Q: The target is a YdhG-like domain-containing protein from Gammaproteobacteria: MQSDIENKFDAYPADARQRLYEIRRLIFEMADELKLGVITEELKWGEASYCSKIGSPIRLDWKEKHPNQVSLFVHCQTQLMETYKELYADRLAFVGKREIQLPLSAPMPLTELRSCIAMALQYHQLKHLPLLGA

The starting binder is a nanobody: QVQLVESGGGVVQAGGSLRLSCAASGSIPPSMRLAWYRQAPGNVRRLVAAIIELFFFENYEDSVRGRFTISRDNAENTVSLQMNSLKPEDTAIYYCNVREVFGKNRDEYQSWGQGTQVTVSS

Predicted complex (target, then binder):
């Protein structure tokens, strides 16, 4: 039996689908490593959404309009995107207040991406600190 | 409060390498920010590199990025700074620093070593 998110990802091109599943796996592995308990995984407004009990949601998607990349989204009203831009402006691609663009042609930027995911998954413990504690 | 002892400083020719080590008196939780700072004569103490295990975070001052590497050894309770391609402008006293990520009053929740001199001769 296949979830709504699996149905959505499986309809995408093979390279985008594989990258989205890699990022999903990273989120769950990191939640386990950080001992954050259950990740709520659900489809929200057409996007795969992942949230820990103490975090802010991470969303993943691929858009037909930009076929050569996948995206990781964060909540636009958090301190996350401005923190990421301060730390990683030269190493990650950002759009607006919620989007990190991840080109399919490049290796996944694991060092930067793990830090971004970790901050989102622990957001409510960090949100009142300059640069989320960094 | 954790006590910190730096070692590995010395005199080295430009282009050479040094490895600084900082030993902590006790276990350092993942929620600690570990850092190296440096202070040249007549200047303020400035951040060189920082690492936070809790976030998988590493950051470096622009002038050392690509030349210096901060690392943490949990079994030995140490933080190290590998310094390659050293330049005379890297000459300074280097200080190890530990602070709580979650502390509201950072002065109460951080520790400094006494410093180790690094001198890079031309």
């Amino acid at each position: 039996m296949q979830s709504d998110i699996e149905n959505k990802f499986d309809a995408y091109p093979a390279d985008a689908r594989q990258r989205l599943y890699e990022i999903r796996r990273l989120i769950f592995e990191m939640a386990d490593e950080l001992k954050l308990g259950v990740i709520t995984e659900e489809l929200k407004w057409g996007e795969a959404s992942y949230c820990s009990k103490i975090g802010s949601p991470i969303r993943l998607d691929w858009k037909e309009k930009h076929p050569n990349q996948v995206s990781l989204f964060v909540h636009c009203q958090t301190q996350l995107m401005e923190t990421y831009k301060e730390l990683y402006a030269d190493r990650l691609a950002f759009v607006g207040k919620r989007e990190i663009q991840l080109p399919l042609s490049a290796p996944m930027p694991l060092t930067e991406l793990r830090s971004c995911i970790a901050m989102a998954l622990q957001y409510h413990q960090l949100k009142h600190l300059p640069l989320l504690g960094a | 409060q954790v006590q910190l002892v730096e070692s590995g400083g010395g005199v080295v020719q430009a282009g050479g390498s040094l490895r600084l080590s900082c030993a902590a008196s006790g276990s350092i939780p993942p929620s600690m920010r570990l850092a190296w700072y440096r202070q040249a004569p007549g200047n303020v103490r400035r951040l060189v590199a920082a690492i936070i295990e809790l976030f998988f975070f590493e950051n470096y001052e622009d002038s050392v990025r690509g030349r210096f590497t901060i690392s943490r050894d949990n079994a030995e309770n140490t933080v190290s700074l590998q310094m390659n391609s050293l330049k005379p402008e890297d000459t300074a006293i280097y200080y190890c620093n530990v602070r709580e990520v979650f502390g509201k009053n950072r002065d109460e929740y951080q520790s400094w070593g006494q410093g180790t001199q690094v001198t890079v001769s031309s």

How does it sit on the target?

A: Mostly through a hydrophobic stretch of CDR2. Binder L54 rests on target Q122, F55 on target L126 and G133, F56 on target M30, E33, L34 and R114, and F57 on target L87 and A134. In CDR3, F102 meets target Q125 and L126, while framework R65 lies near another positive charge, target R91. Numbering is sequential along each chain. All structures and binding changes here come from computation, not laboratory measurement.

Q: Is this binder improved by L54S?

A: It appears not; predicted binding worsens. Leucine lies against target Q122, and with serine the binder has no reliable placement. The small polar side chain probably offers too little surface to cover the glutamine.

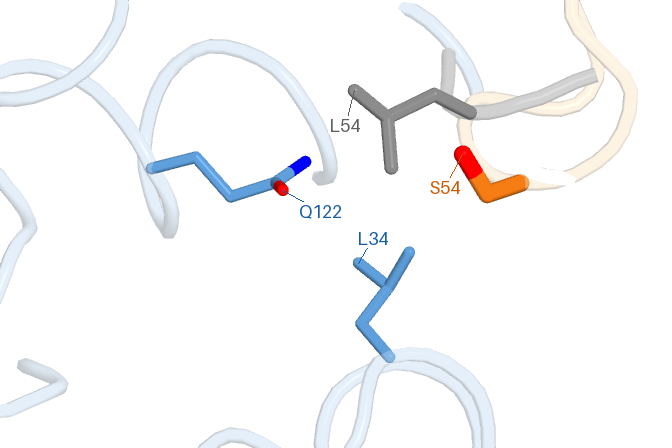
L54S near target L34 and Q122, with the old side chain gray, the new one orange and target residues blue. These views use one predicted model apiece and draw its polar contacts as dashes; the text counts only contacts that most of the models share.

Q: With F102Y, would the binder hold the target more firmly?

A: No, less firmly, according to the prediction. Phenylalanine contacts target Q125 and L126, whereas the variant's docking is uncertain. Tyrosine adds only a hydroxyl, which may be awkward to accommodate there.

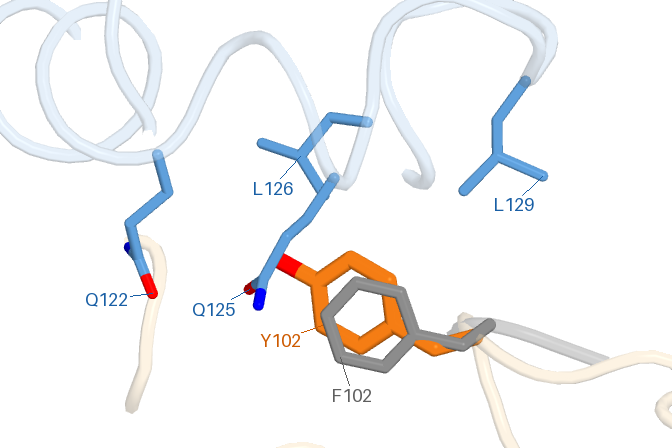
F102Y overlaid on the parent's pose, with target Q122, Q125, L126 and L129.

Q: Consider I28L. Does it raise, lower or preserve binding?

A: It raises predicted binding. Neither side chain at this CDR1 position keeps contact with the target, but binder R106 gains a hydrogen bond to the backbone of target P130. The effect may be indirect, through loop shape. I28L joins the parent sequence.

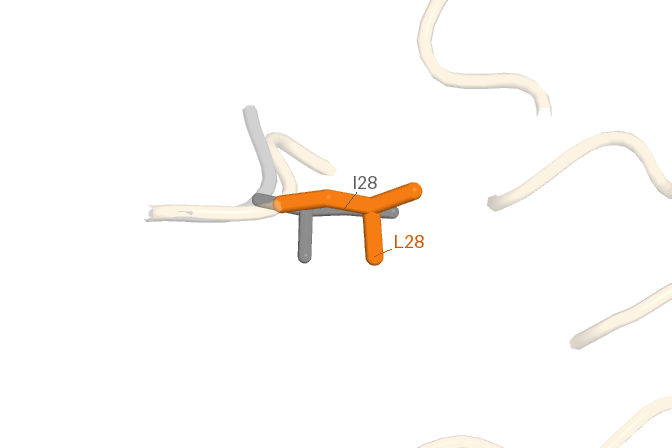
I28L, with no target residue close enough to draw.

Q: Does V101W leave binding intact?

A: No, it severely impairs modelled binding. This CDR3 valine just grazes target L126, L129 and G133. Tryptophan yields no dependable complex, perhaps because its double ring needs more room than is available.

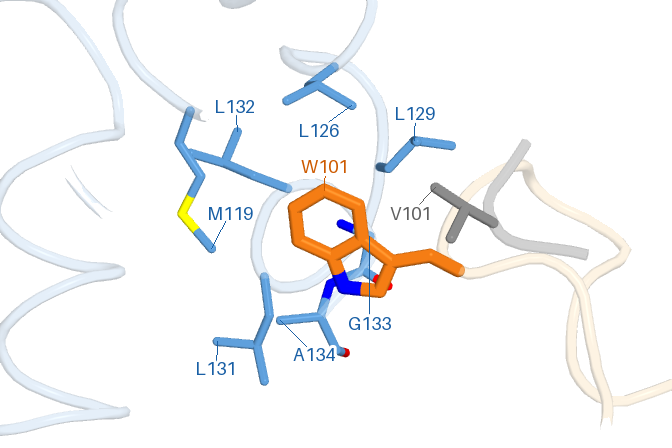
V101W overlaid on the parent's pose, with target M119, L126, L129, L131, L132, G133 and A134.

Q: Does I52A make this a weaker binder?

A: Yes, it is predicted to be much weaker. In CDR2, I52 presses against A134, the target's last residue. Alanine probably cannot reach that far, and the binder's position becomes uncertain.

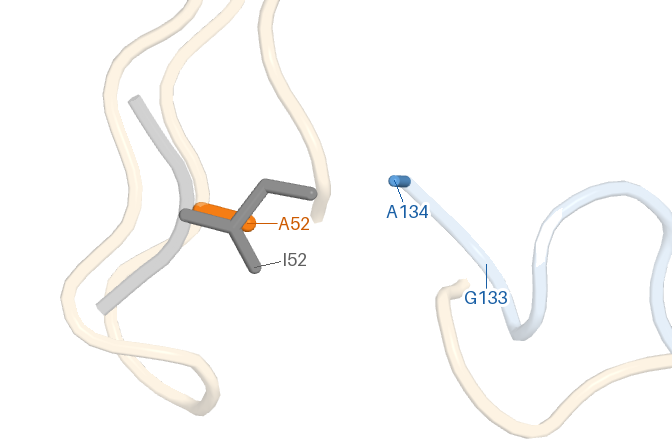
I52A beside target G133 and A134.

Q: How's binding affected by F56H?

A: Very negatively, in the prediction. Phenylalanine nestles among target M30, E33, L34 and R114, all on helices. Even the charged ones offer carbon chains to pack against. Histidine, smaller and more polar, likely suits them poorly, and no clear binding arrangement emerges.

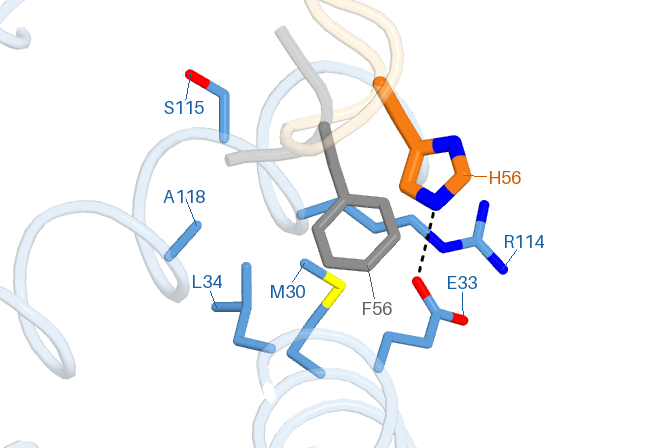
F56H among target M30, E33, L34, R114, S115 and A118.

Q: Is the binder improved by V101T?

A: It appears not; computed binding falls sharply, leaving no trustworthy pose. Threonine is about valine's size, so crowding is an unlikely cause. Its hydroxyl may be unwelcome where valine brushes target L126, L129 and G133.

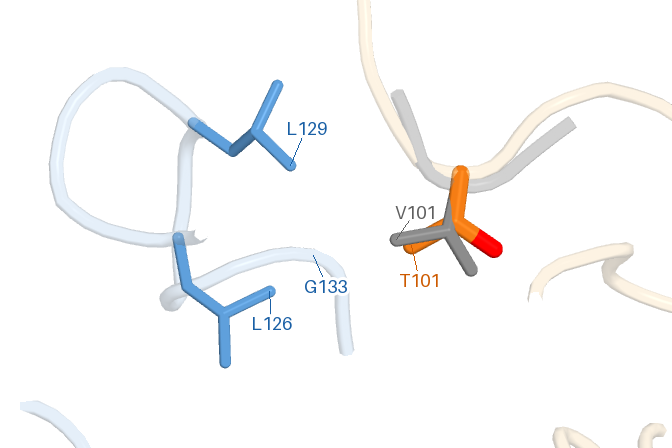
V101T beside target L126, L129 and G133.

Q: Would V101I give a firmer hold?

A: Yes, a firmer one is predicted. Valine's glancing contact becomes real packing against target L129 and G133, suggesting that one extra carbon fills a small gap. The gain comes although binder R99 and R106 lose their hydrogen bonds to the target backbone at G133 and P130, respectively. The parent sequence now carries I28L and V101I.

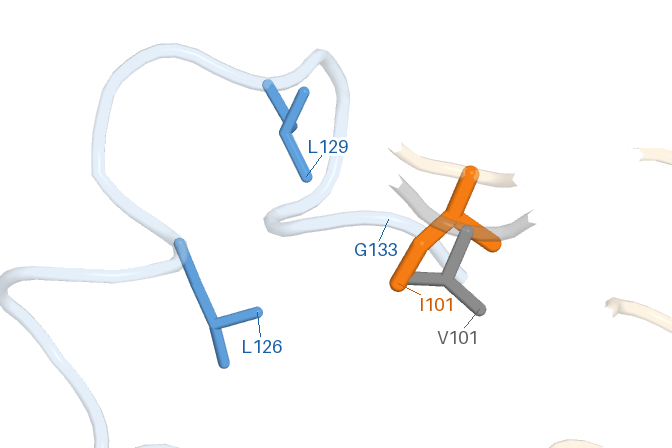
V101I beside target L126, L129 and G133.

Q: Consider F56D. Does binding rise, fall or hold?

A: It falls steeply in the prediction. The parent's ring contacts target M30, E33, L34, R114 and now A118, but the variant cannot be placed reliably. Aspartate removes the ring and would bring negative charge near target E33, both plausible costs.

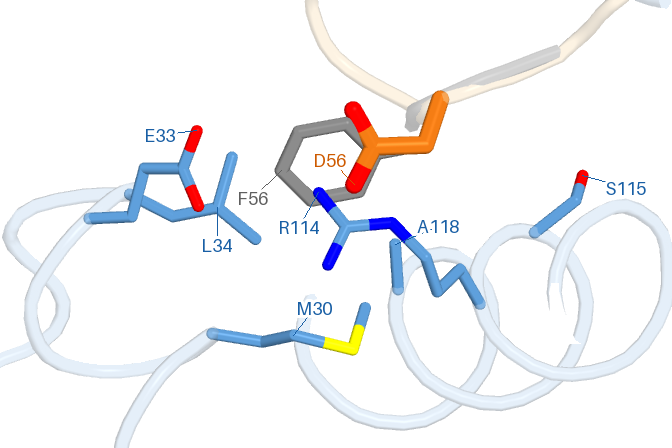
F56D overlaid on the parent's pose, with target M30, E33, L34, R114, S115 and A118.

Q: Does N59E leave binding intact?

A: Yes, predicted binding is essentially untouched. In CDR2, N59 hydrogen-bonds to target R91. Glutamate could in principle pair with that arginine, yet makes no lasting contact, and binder I101 also loses its packing on target G133. Neither contact seems decisive. The parent keeps N59.

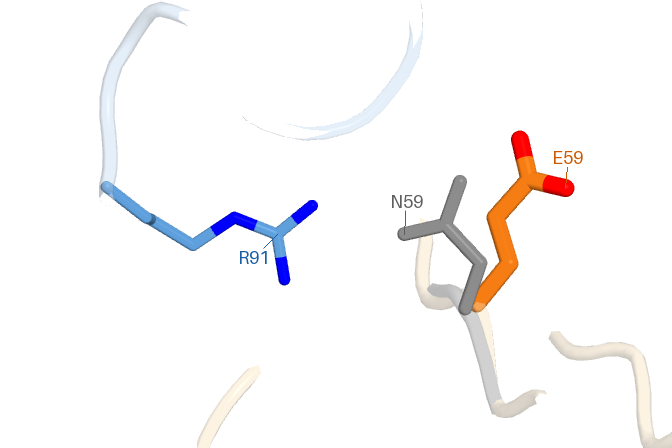
N59E beside target R91.

Q: Does L54I weaken the binder?

A: Yes, it is expected to bind far more weakly. The backbone of L54 hydrogen-bonds to target Q122, while isoleucine leaves the docking unresolved. The two are equally large, so branching next to the backbone may be what disturbs the fit.

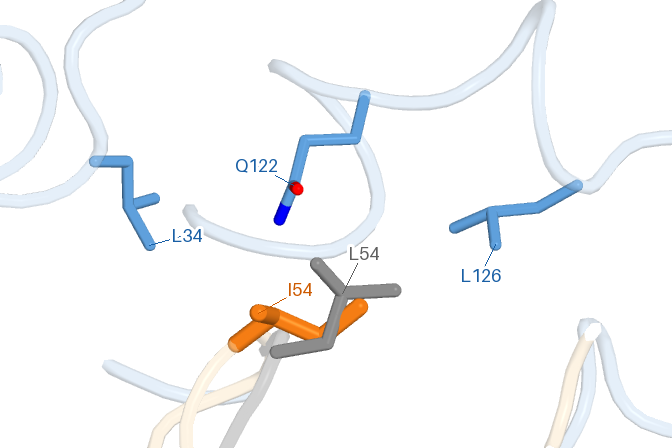
L54I near target L34, Q122 and L126.

Q: How's binding affected by I52S?

A: Negatively, with a large predicted loss. Isoleucine's contact with target A134 gives way to an uncertain complex. Serine, like alanine, is short, which suggests this position needs nonpolar bulk.

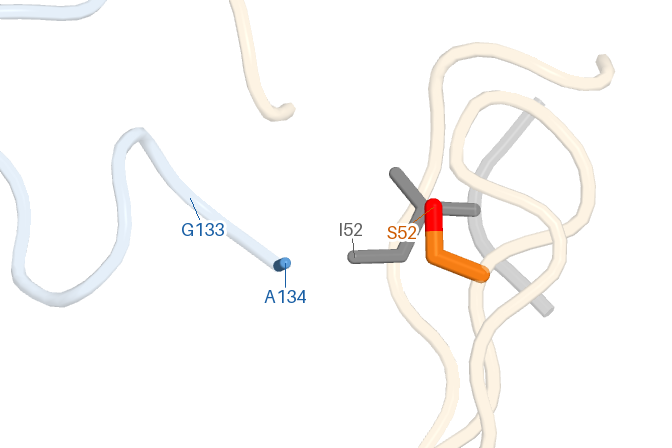
I52S beside target G133 and A134.

Q: Is the binder improved by F57L?

A: It appears not; modelled binding is far worse. Phenylalanine spans target L87 and A134, whereas leucine reaches only the former. Binder F55 also loses its packing on target A118, G133 and A134, so the ring at 57 may help seat the surrounding loop.

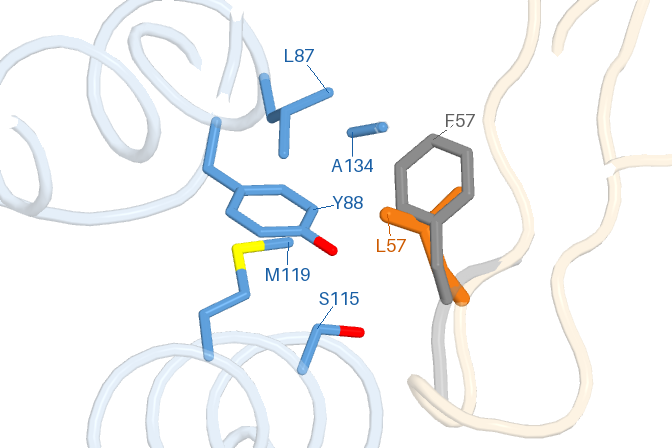
F57L among target L87, Y88, S115, M119 and A134.

Q: With R99H, would the binder hold on more firmly?

A: No, about as firmly as before, by prediction. In this parent, the CDR3 arginine has no persistent target contact, and histidine makes none either. Binder I101 loses its packing on target G133 at little apparent cost. The mutation is not carried forward.

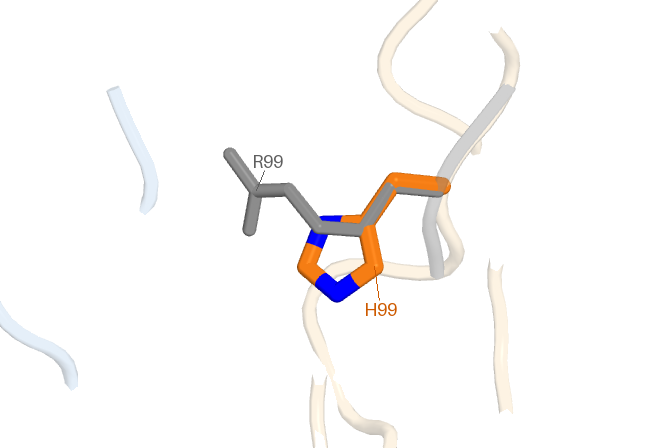
R99H, with no target residue close enough to draw.

Q: Consider F56S. Does it raise, lower or preserve binding?

A: It greatly lowers predicted binding, and no convincing pose remains. Serine probably cannot cover target M30, E33, L34, R114 and A118 as phenylalanine does. Since histidine and aspartate fare similarly, lost hydrophobic packing is a likelier common cause than charge.

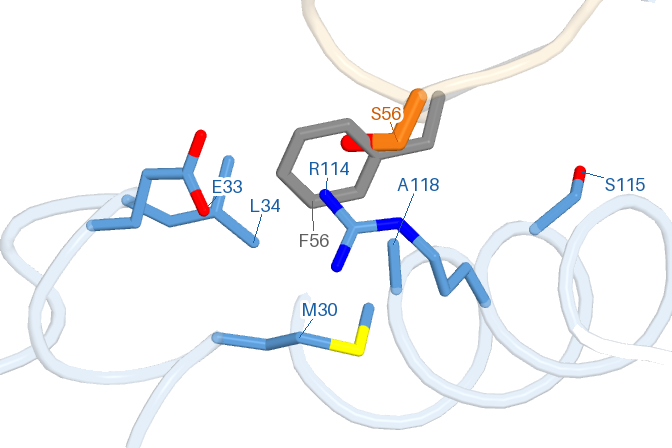
F56S overlaid on the parent's pose, with target M30, E33, L34, R114, S115 and A118.

Q: Does F55L leave binding intact?

A: Yes, and it improves it in the prediction. F55 makes a backbone hydrogen bond to target S115 and lies against target A118, M119, L126, G133 and A134. Leucine keeps only target L126 and G133, so the contacts do not explain the gain. F55L joins the parent sequence.

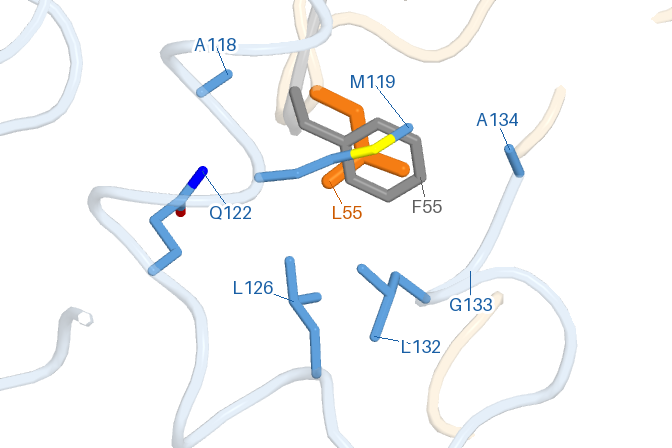
F55L among target A118, M119, Q122, L126, L132, G133 and A134.

Q: Which variant is best overall?

A: The one combining I28L, F55L and V101I. It is predicted to bind far better than the starting design, with a confidently modelled interface.

Its sequence is: QVQLVESGGGVVQAGGSLRLSCAASGSLPPSMRLAWYRQAPGNVRRLVAAIIELLFFENYEDSVRGRFTISRDNAENTVSLQMNSLKPEDTAIYYCNVREIFGKNRDEYQSWGQGTQVTVSS

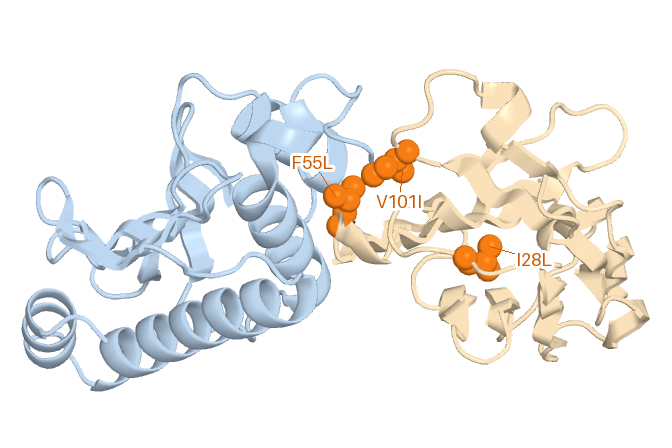
The whole final complex, with the target pale blue, the binder pale orange and side chains that differ from the start as orange spheres.

Q: What does this target want from a binder?

A: The predictions favor a closely fitted hydrophobic CDR2 against the target's helices and C-terminal tail. That means isoleucine at 52 for target A134, leucine at 54 for target Q122, and leucine over phenylalanine at 55 for target L126 and G133. Phenylalanine is preferred at 56, for the patch around target M30 and L34, and at 57, to bridge target L87 and A134.

In CDR3, they favor a medium-sized nonpolar side chain at 101, isoleucine being the best tried, and phenylalanine over tyrosine at 102, beside target L126 and L129. Leucine at binder position 28 helps without steady contact, while 59 and 99 tolerate the mutations tried.

The changes to avoid, by these predictions, are small or polar replacements at the hydrophobic contacts, tryptophan at 101, isoleucine at 54 and leucine at 57. Even among nonpolar side chains, shape appears to matter at each position.